Mutating a Minibinder Against a Cupin Barrel Protein

The target is the Cupin 2 conserved barrel domain protein from the Patescibacteria group.

Target sequence: MHEPAPEELWRRKLVDEGFDNVYIWRDAPHAEYHDHSHPFTSAHIILDGEMRVVSEKEGRILRPGDRMDVIAGTIHSVAMGDEGCRYIVAEKH

Starting binder sequence: SLAEIIFAFQISYLLEMISINRDSFIRKLEKAKSEEDREEQTKIFLAQMKIAEEQYEIFLEEFLAQQ

All structures and outcomes here come from computation, and none from experiment.

Problem. Following I6->L, how does the binder compare with the starting sequence in its binding to the target?

Solution. It is predicted to bind comparably. The binder's I6 only grazes target N21, and leucine rests against it more fully, to no clear advantage. Only improvements are carried forward, so the start remains the parent sequence, our best design so far.

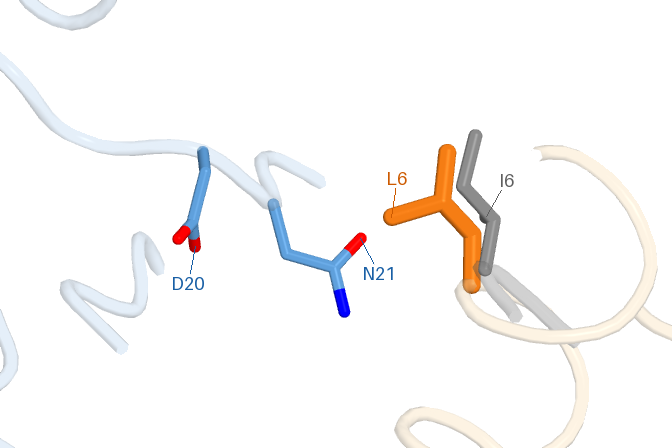
I6->L beside target D20 and N21, with the old side chain in gray, the new one in orange and target residues in blue. In every panel, a dashed line is a polar contact in that particular model; the discussion ignores those that don't recur across predictions.

Problem. Does Q55->A raise, lower or preserve binding?

Solution. It lowers predicted binding sharply. Alanine still touches target W25, as glutamine does, but binder F59 loses target Y23, while binder Y13 gains target V89. The longer, polar glutamine may help seat the second helix.

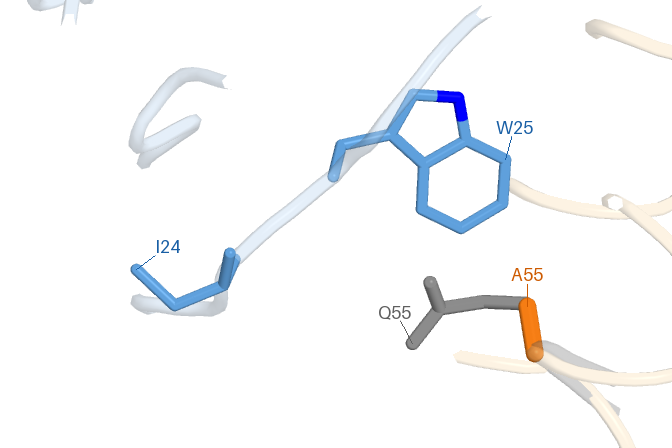
Q55->A with target I24 and W25.

Problem. Is there any binding benefit from E54->L?

Solution. None: it is a large predicted liability. The binder's E54 forms a salt bridge with target R26, which leucine cannot do. Losing that charge pair is a plausible cause, but this design cannot be placed reliably on the target, so its contacts are unknown.

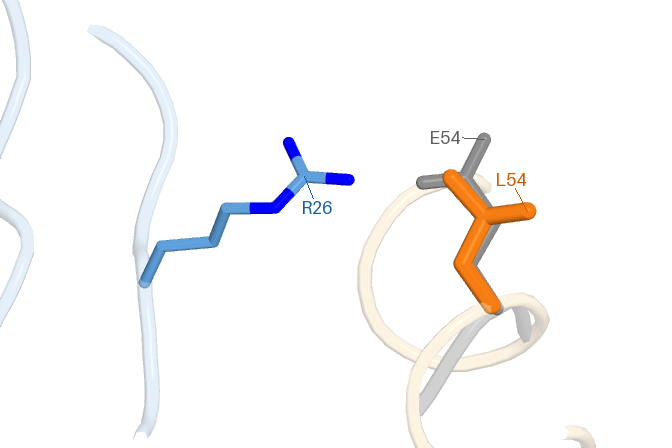
E54->L near target R26, with the variant laid onto the earlier design's pose.

Problem. How does D23->R alter the interaction between binder and target?

Solution. The modelled interaction is diminished. Aspartate lies against target H34, whereas arginine hardly reaches it, and binder I20 loses H34 too. The longer, positive side chain seems to disturb the fit around this ring.

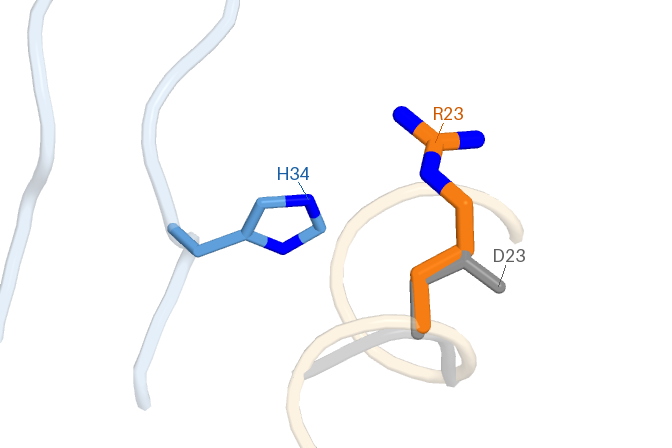
D23->R beside target H34.

Problem. Following R27->H, how does the design compare with the parent sequence?

Solution. It is predicted to bind worse. The binder's R27 leans on target H34 and hydrogen-bonds to it. Histidine keeps no stable contact with the target, probably because it is too short.

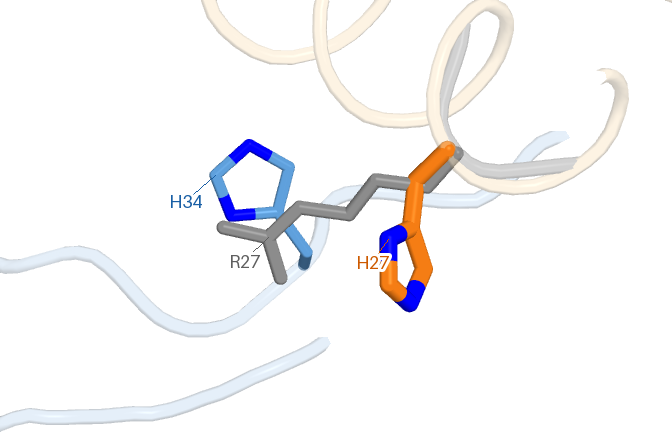
R27->H beside target H34.

Problem. Do M17->H and R27->A together raise, lower or preserve binding?

Solution. They greatly lower predicted binding. Where methionine touches target Y33, histidine touches and hydrogen-bonds to both target W25 and Y33. Alanine, however, gives up the arginine's hold on target H34. Either mutation could be responsible, and new hydrogen bonds evidently do not guarantee a better design.

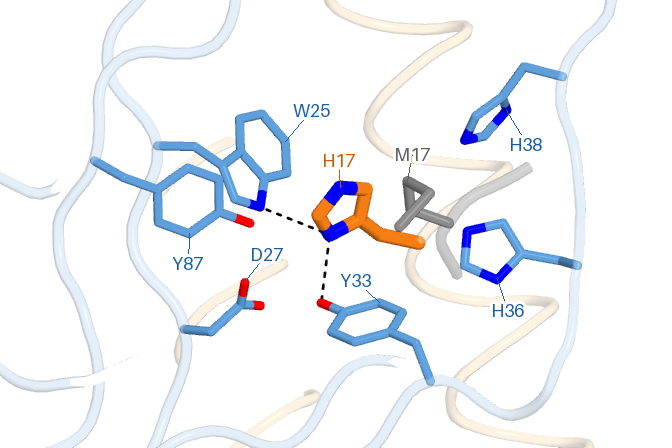
M17->H among target W25, D27, Y33, H36, H38 and Y87.

Problem. Does I20->W bring any binding benefit?

Solution. No, the predicted cost is large. The binder's I20 nestles among target Y33, H34 and H36. With tryptophan, no dependable bound arrangement emerges, which suggests that its double ring is too big for the space.

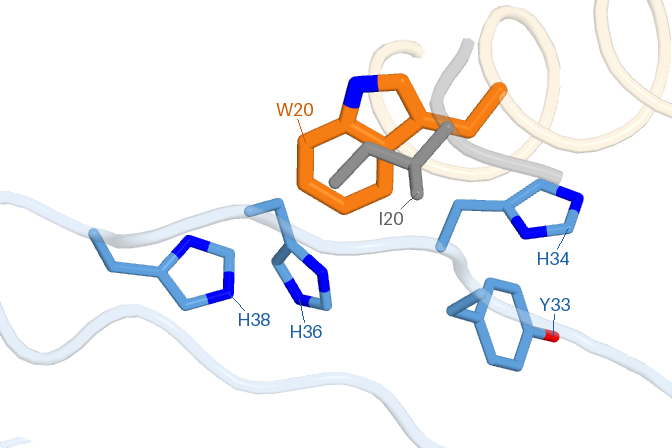
I20->W with target Y33, H34, H36 and H38.

Problem. What does M17->L do to the interaction?

Solution. It weakens the computed interaction. Leucine keeps methionine's contact with target Y33 and adds target W25, so the contacts do not explain the loss. Perhaps flexible, unbranched methionine fits these rings better.

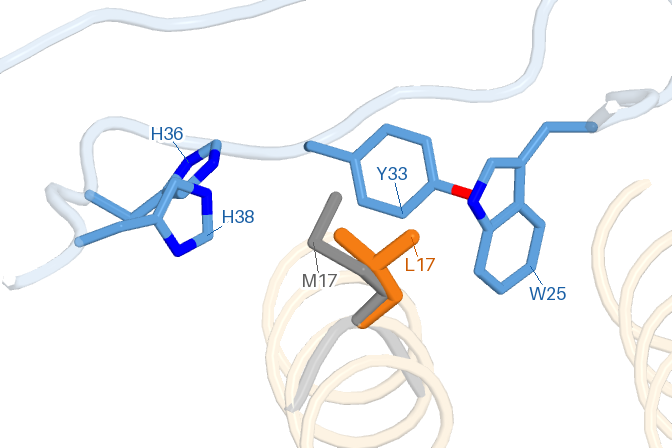
M17->L with target W25, Y33, H36 and H38.

Problem. After I20->H, how does binding compare with that of the parent sequence?

Solution. It is expected to be worse. Histidine retains target Y33 and H36 but loses H34. Other contacts shift as well: binder N21 trades its hydrogen bond to the backbone of target E32 for one to target Y33, and binder F9 and Y13 lose target H93 and F40, respectively. Taken with the tryptophan result, this suggests a site suited to a compact aliphatic side chain.

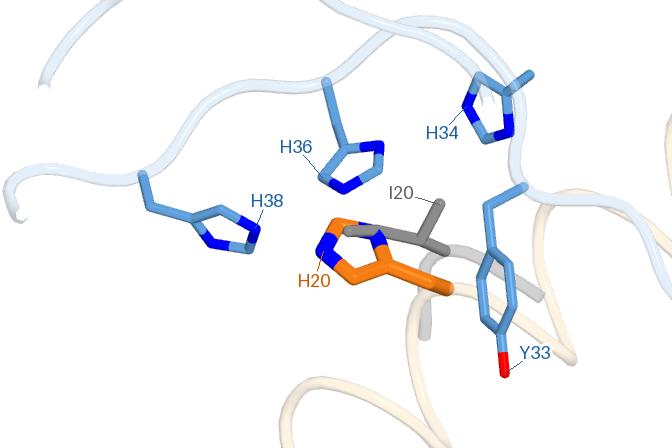
I20->H with target Y33, H34, H36 and H38.

Problem. Is binding raised, lowered or preserved by D23->E with Q48->L?

Solution. Predicted binding falls steeply. In the parent sequence, D23 touches target H34, while Q48 hydrogen-bonds to target D27, Y33 and the backbone of A28. Leucine's side chain cannot make such bonds, a likely cost, but with paired mutations and no trustworthy model of the complex we cannot assign the blame.

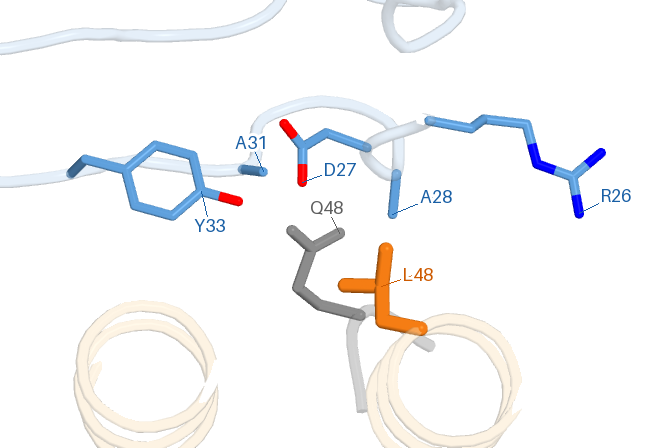
Q48->L with target R26, D27, A28, A31 and Y33.

Problem. Is there any binding benefit from F9->R with I51->M?

Solution. Yes, a predicted benefit. Arginine keeps phenylalanine's contact with target H93 and adds a salt bridge to target D20. Methionine covers target R26, D27 and A28 just as isoleucine does, and binder M17 now reaches target W25. The charge pair is an appealing explanation, though neither mutation is tested alone. Both enter the parent sequence.

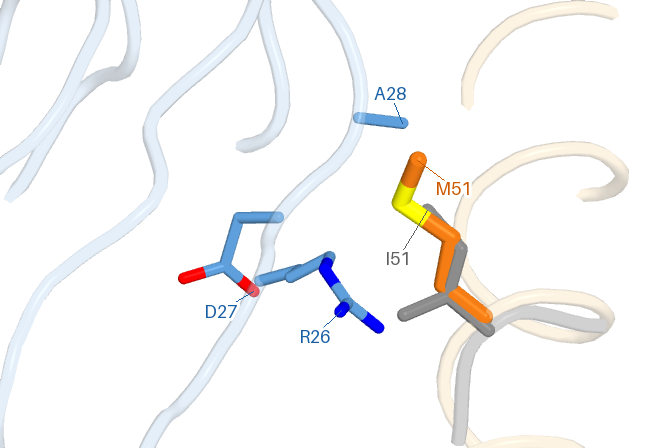
I51->M with target R26, D27 and A28.

Problem. How do M17->Q and R27->E alter the interaction?

Solution. The modelled interaction is much diminished. Glutamine preserves the contacts with target W25 and Y33, but sets a polar amide against those rings. Glutamate loses the arginine's hydrogen bond to target H34 and only brushes that residue. Both changes may contribute.

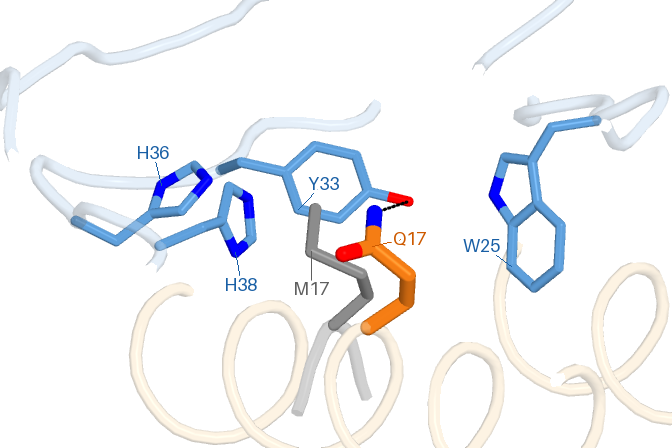
M17->Q with target W25, Y33, H36 and H38.

Problem. Following N21->S and Q48->E, how does the binder compare with the parent sequence?

Solution. It is predicted to bind worse. Serine still touches target Y33 but lacks asparagine's hydrogen bond to the backbone of target E32. Glutamate keeps the bonds to target A28 and Y33, yet puts a negative charge beside target D27, formerly a hydrogen-bond partner. Repulsion, the missing bonds or both could account for the drop.

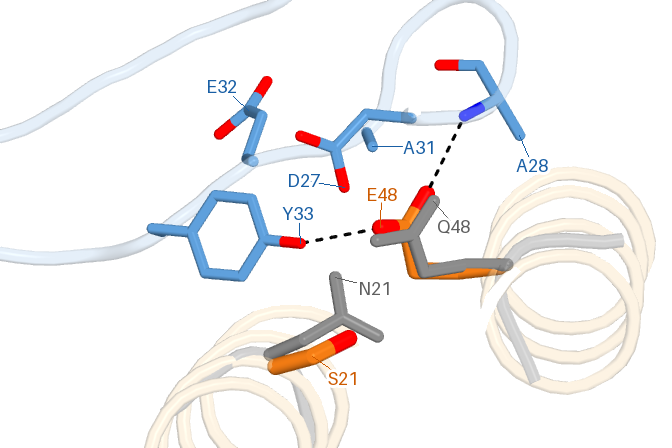
Q48->E and N21->S with target D27, A28, A31, E32 and Y33.

Problem. In the present parent sequence, does I6->L raise, lower or preserve binding?

Solution. It raises predicted binding, and is kept. Leucine again makes fuller contact with target N21 than isoleucine does, but now its backbone also hydrogen-bonds to that residue, as does binder Q10. A mutation that is neutral in one sequence can help in another, here possibly because binder R9 anchors this end of the helix to target D20.

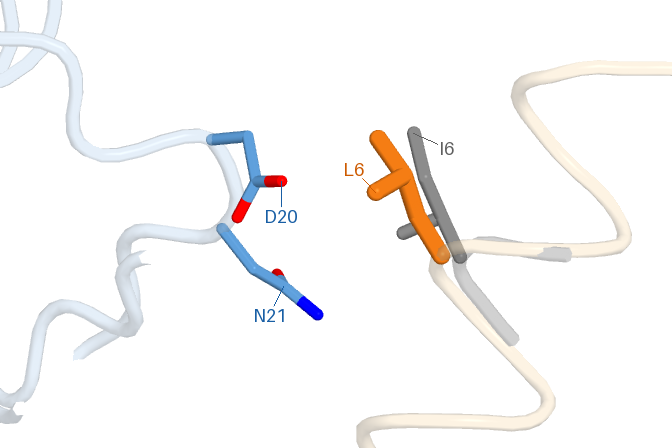
I6->L with target D20 and N21.

Problem. Does the binder gain anything from N21->F?

Solution. No, predicted binding suffers badly. Phenylalanine still meets target Y33, but the hydrogen bond to the backbone of target E32 disappears, and binder Q48 loses its hold on target D27. The bulky ring probably upsets the surrounding polar network.

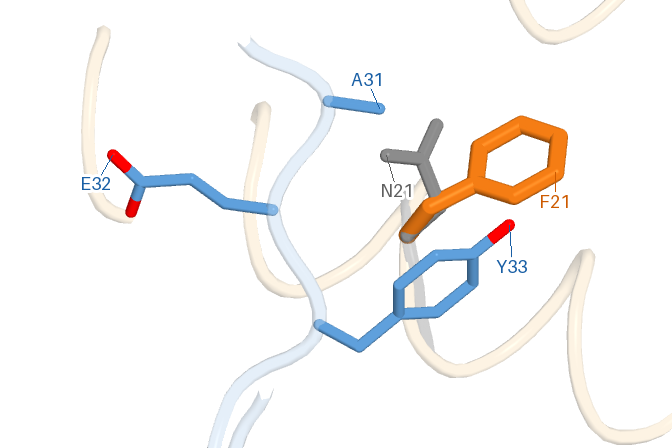
Binder N21->F with target A31, E32 and Y33.

Problem. How does Q10->R change the interaction?

Solution. The computed interaction is enhanced. Like glutamine, arginine hydrogen-bonds to target N21 and lies against target Y23, and it adds a hydrogen bond to the backbone of target V22. That extra reach appears to outweigh the nearby positive charge of target R11. The mutation joins the parent sequence.

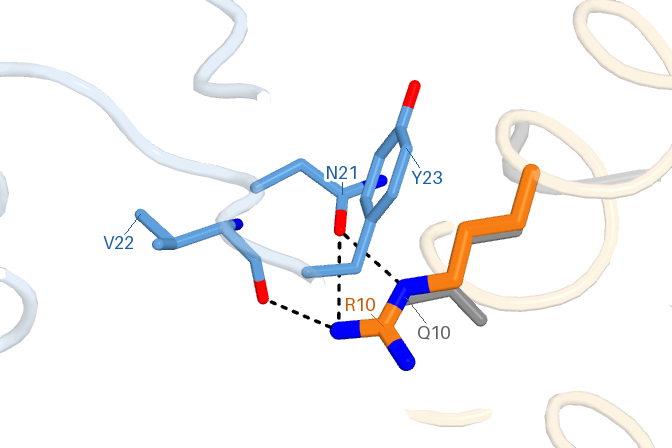
Q10->R with target N21, V22 and Y23.

Problem. With M17->V and Q48->I, how does the design compare with the parent sequence?

Solution. It is expected to bind far worse. Valine still touches target W25 and Y33, but isoleucine retains only target A31 and none of glutamine's hydrogen bonds. Binder Y13 also loses target H38 and F40. The missing bonds are a likely cause, although the shorter valine may share the blame.

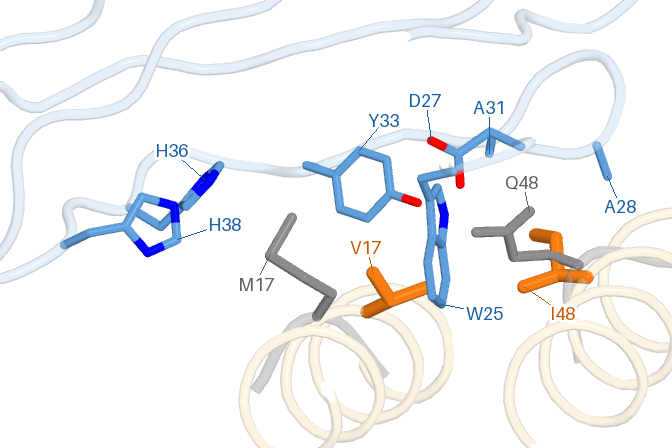
Q48->I and M17->V with target W25, D27, A28, A31, Y33, H36 and H38.

Problem. Does L6->N raise, lower or preserve binding?

Solution. It roughly preserves predicted binding. Asparagine keeps leucine's contacts with target N21 and adds a hydrogen bond to the backbone of target D20, while binder R27 loses its bond to target H34. Gain and loss may cancel, and leucine stays.

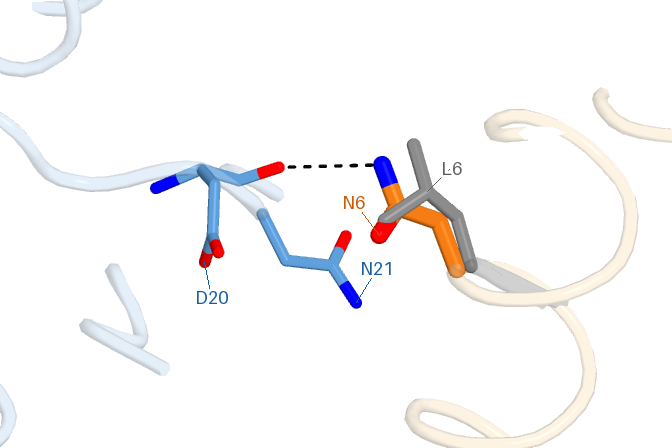
L6->N with target D20 and N21.

The best design overall carries I6->L, F9->R, Q10->R and I51->M. It is predicted to bind far better than the start, with a confidently modelled interface.

Final binder sequence: SLAEILFARRISYLLEMISINRDSFIRKLEKAKSEEDREEQTKIFLAQMKMAEEQYEIFLEEFLAQQ

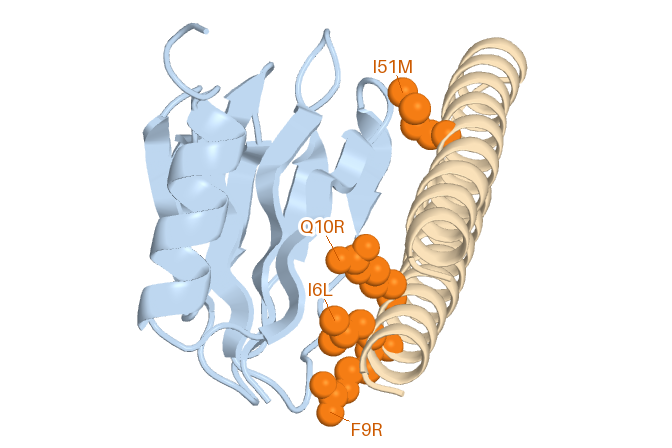
The whole final complex, with the target in pale blue, the binder in pale orange and side chains that differ from the start as orange spheres.

What, then, does this target want from a binder? Early in the first helix, the predictions favor arginines at positions 9 and 10, long enough to reach target D20, N21 and the backbone of V22. Leucine and asparagine serve about equally at position 6. Against the target's aromatic and histidine rings, the favored binder keeps Y13, a flexible methionine at 17 and a compact isoleucine at 20. It also keeps N21 to bond with the backbone of target E32, aspartate at 23, and the long R27 to reach target H34.

On the second helix, the predictions favor glutamine at 48 for its hydrogen bonds, a nonpolar side chain such as methionine at 51, and glutamine at 55, which in the final model bonds to the backbone of target I24 and R26. Glutamate is preferred over leucine at 54, although its salt bridge is absent from the final model.

They disfavor rings at binder positions 20 and 21, leucine at 17, arginine at 23, histidine at 27 and alanine at 55. Nonpolar or acidic replacements for Q48 also look best avoided, though that evidence, like the support for R9 and M51, comes only from paired mutations.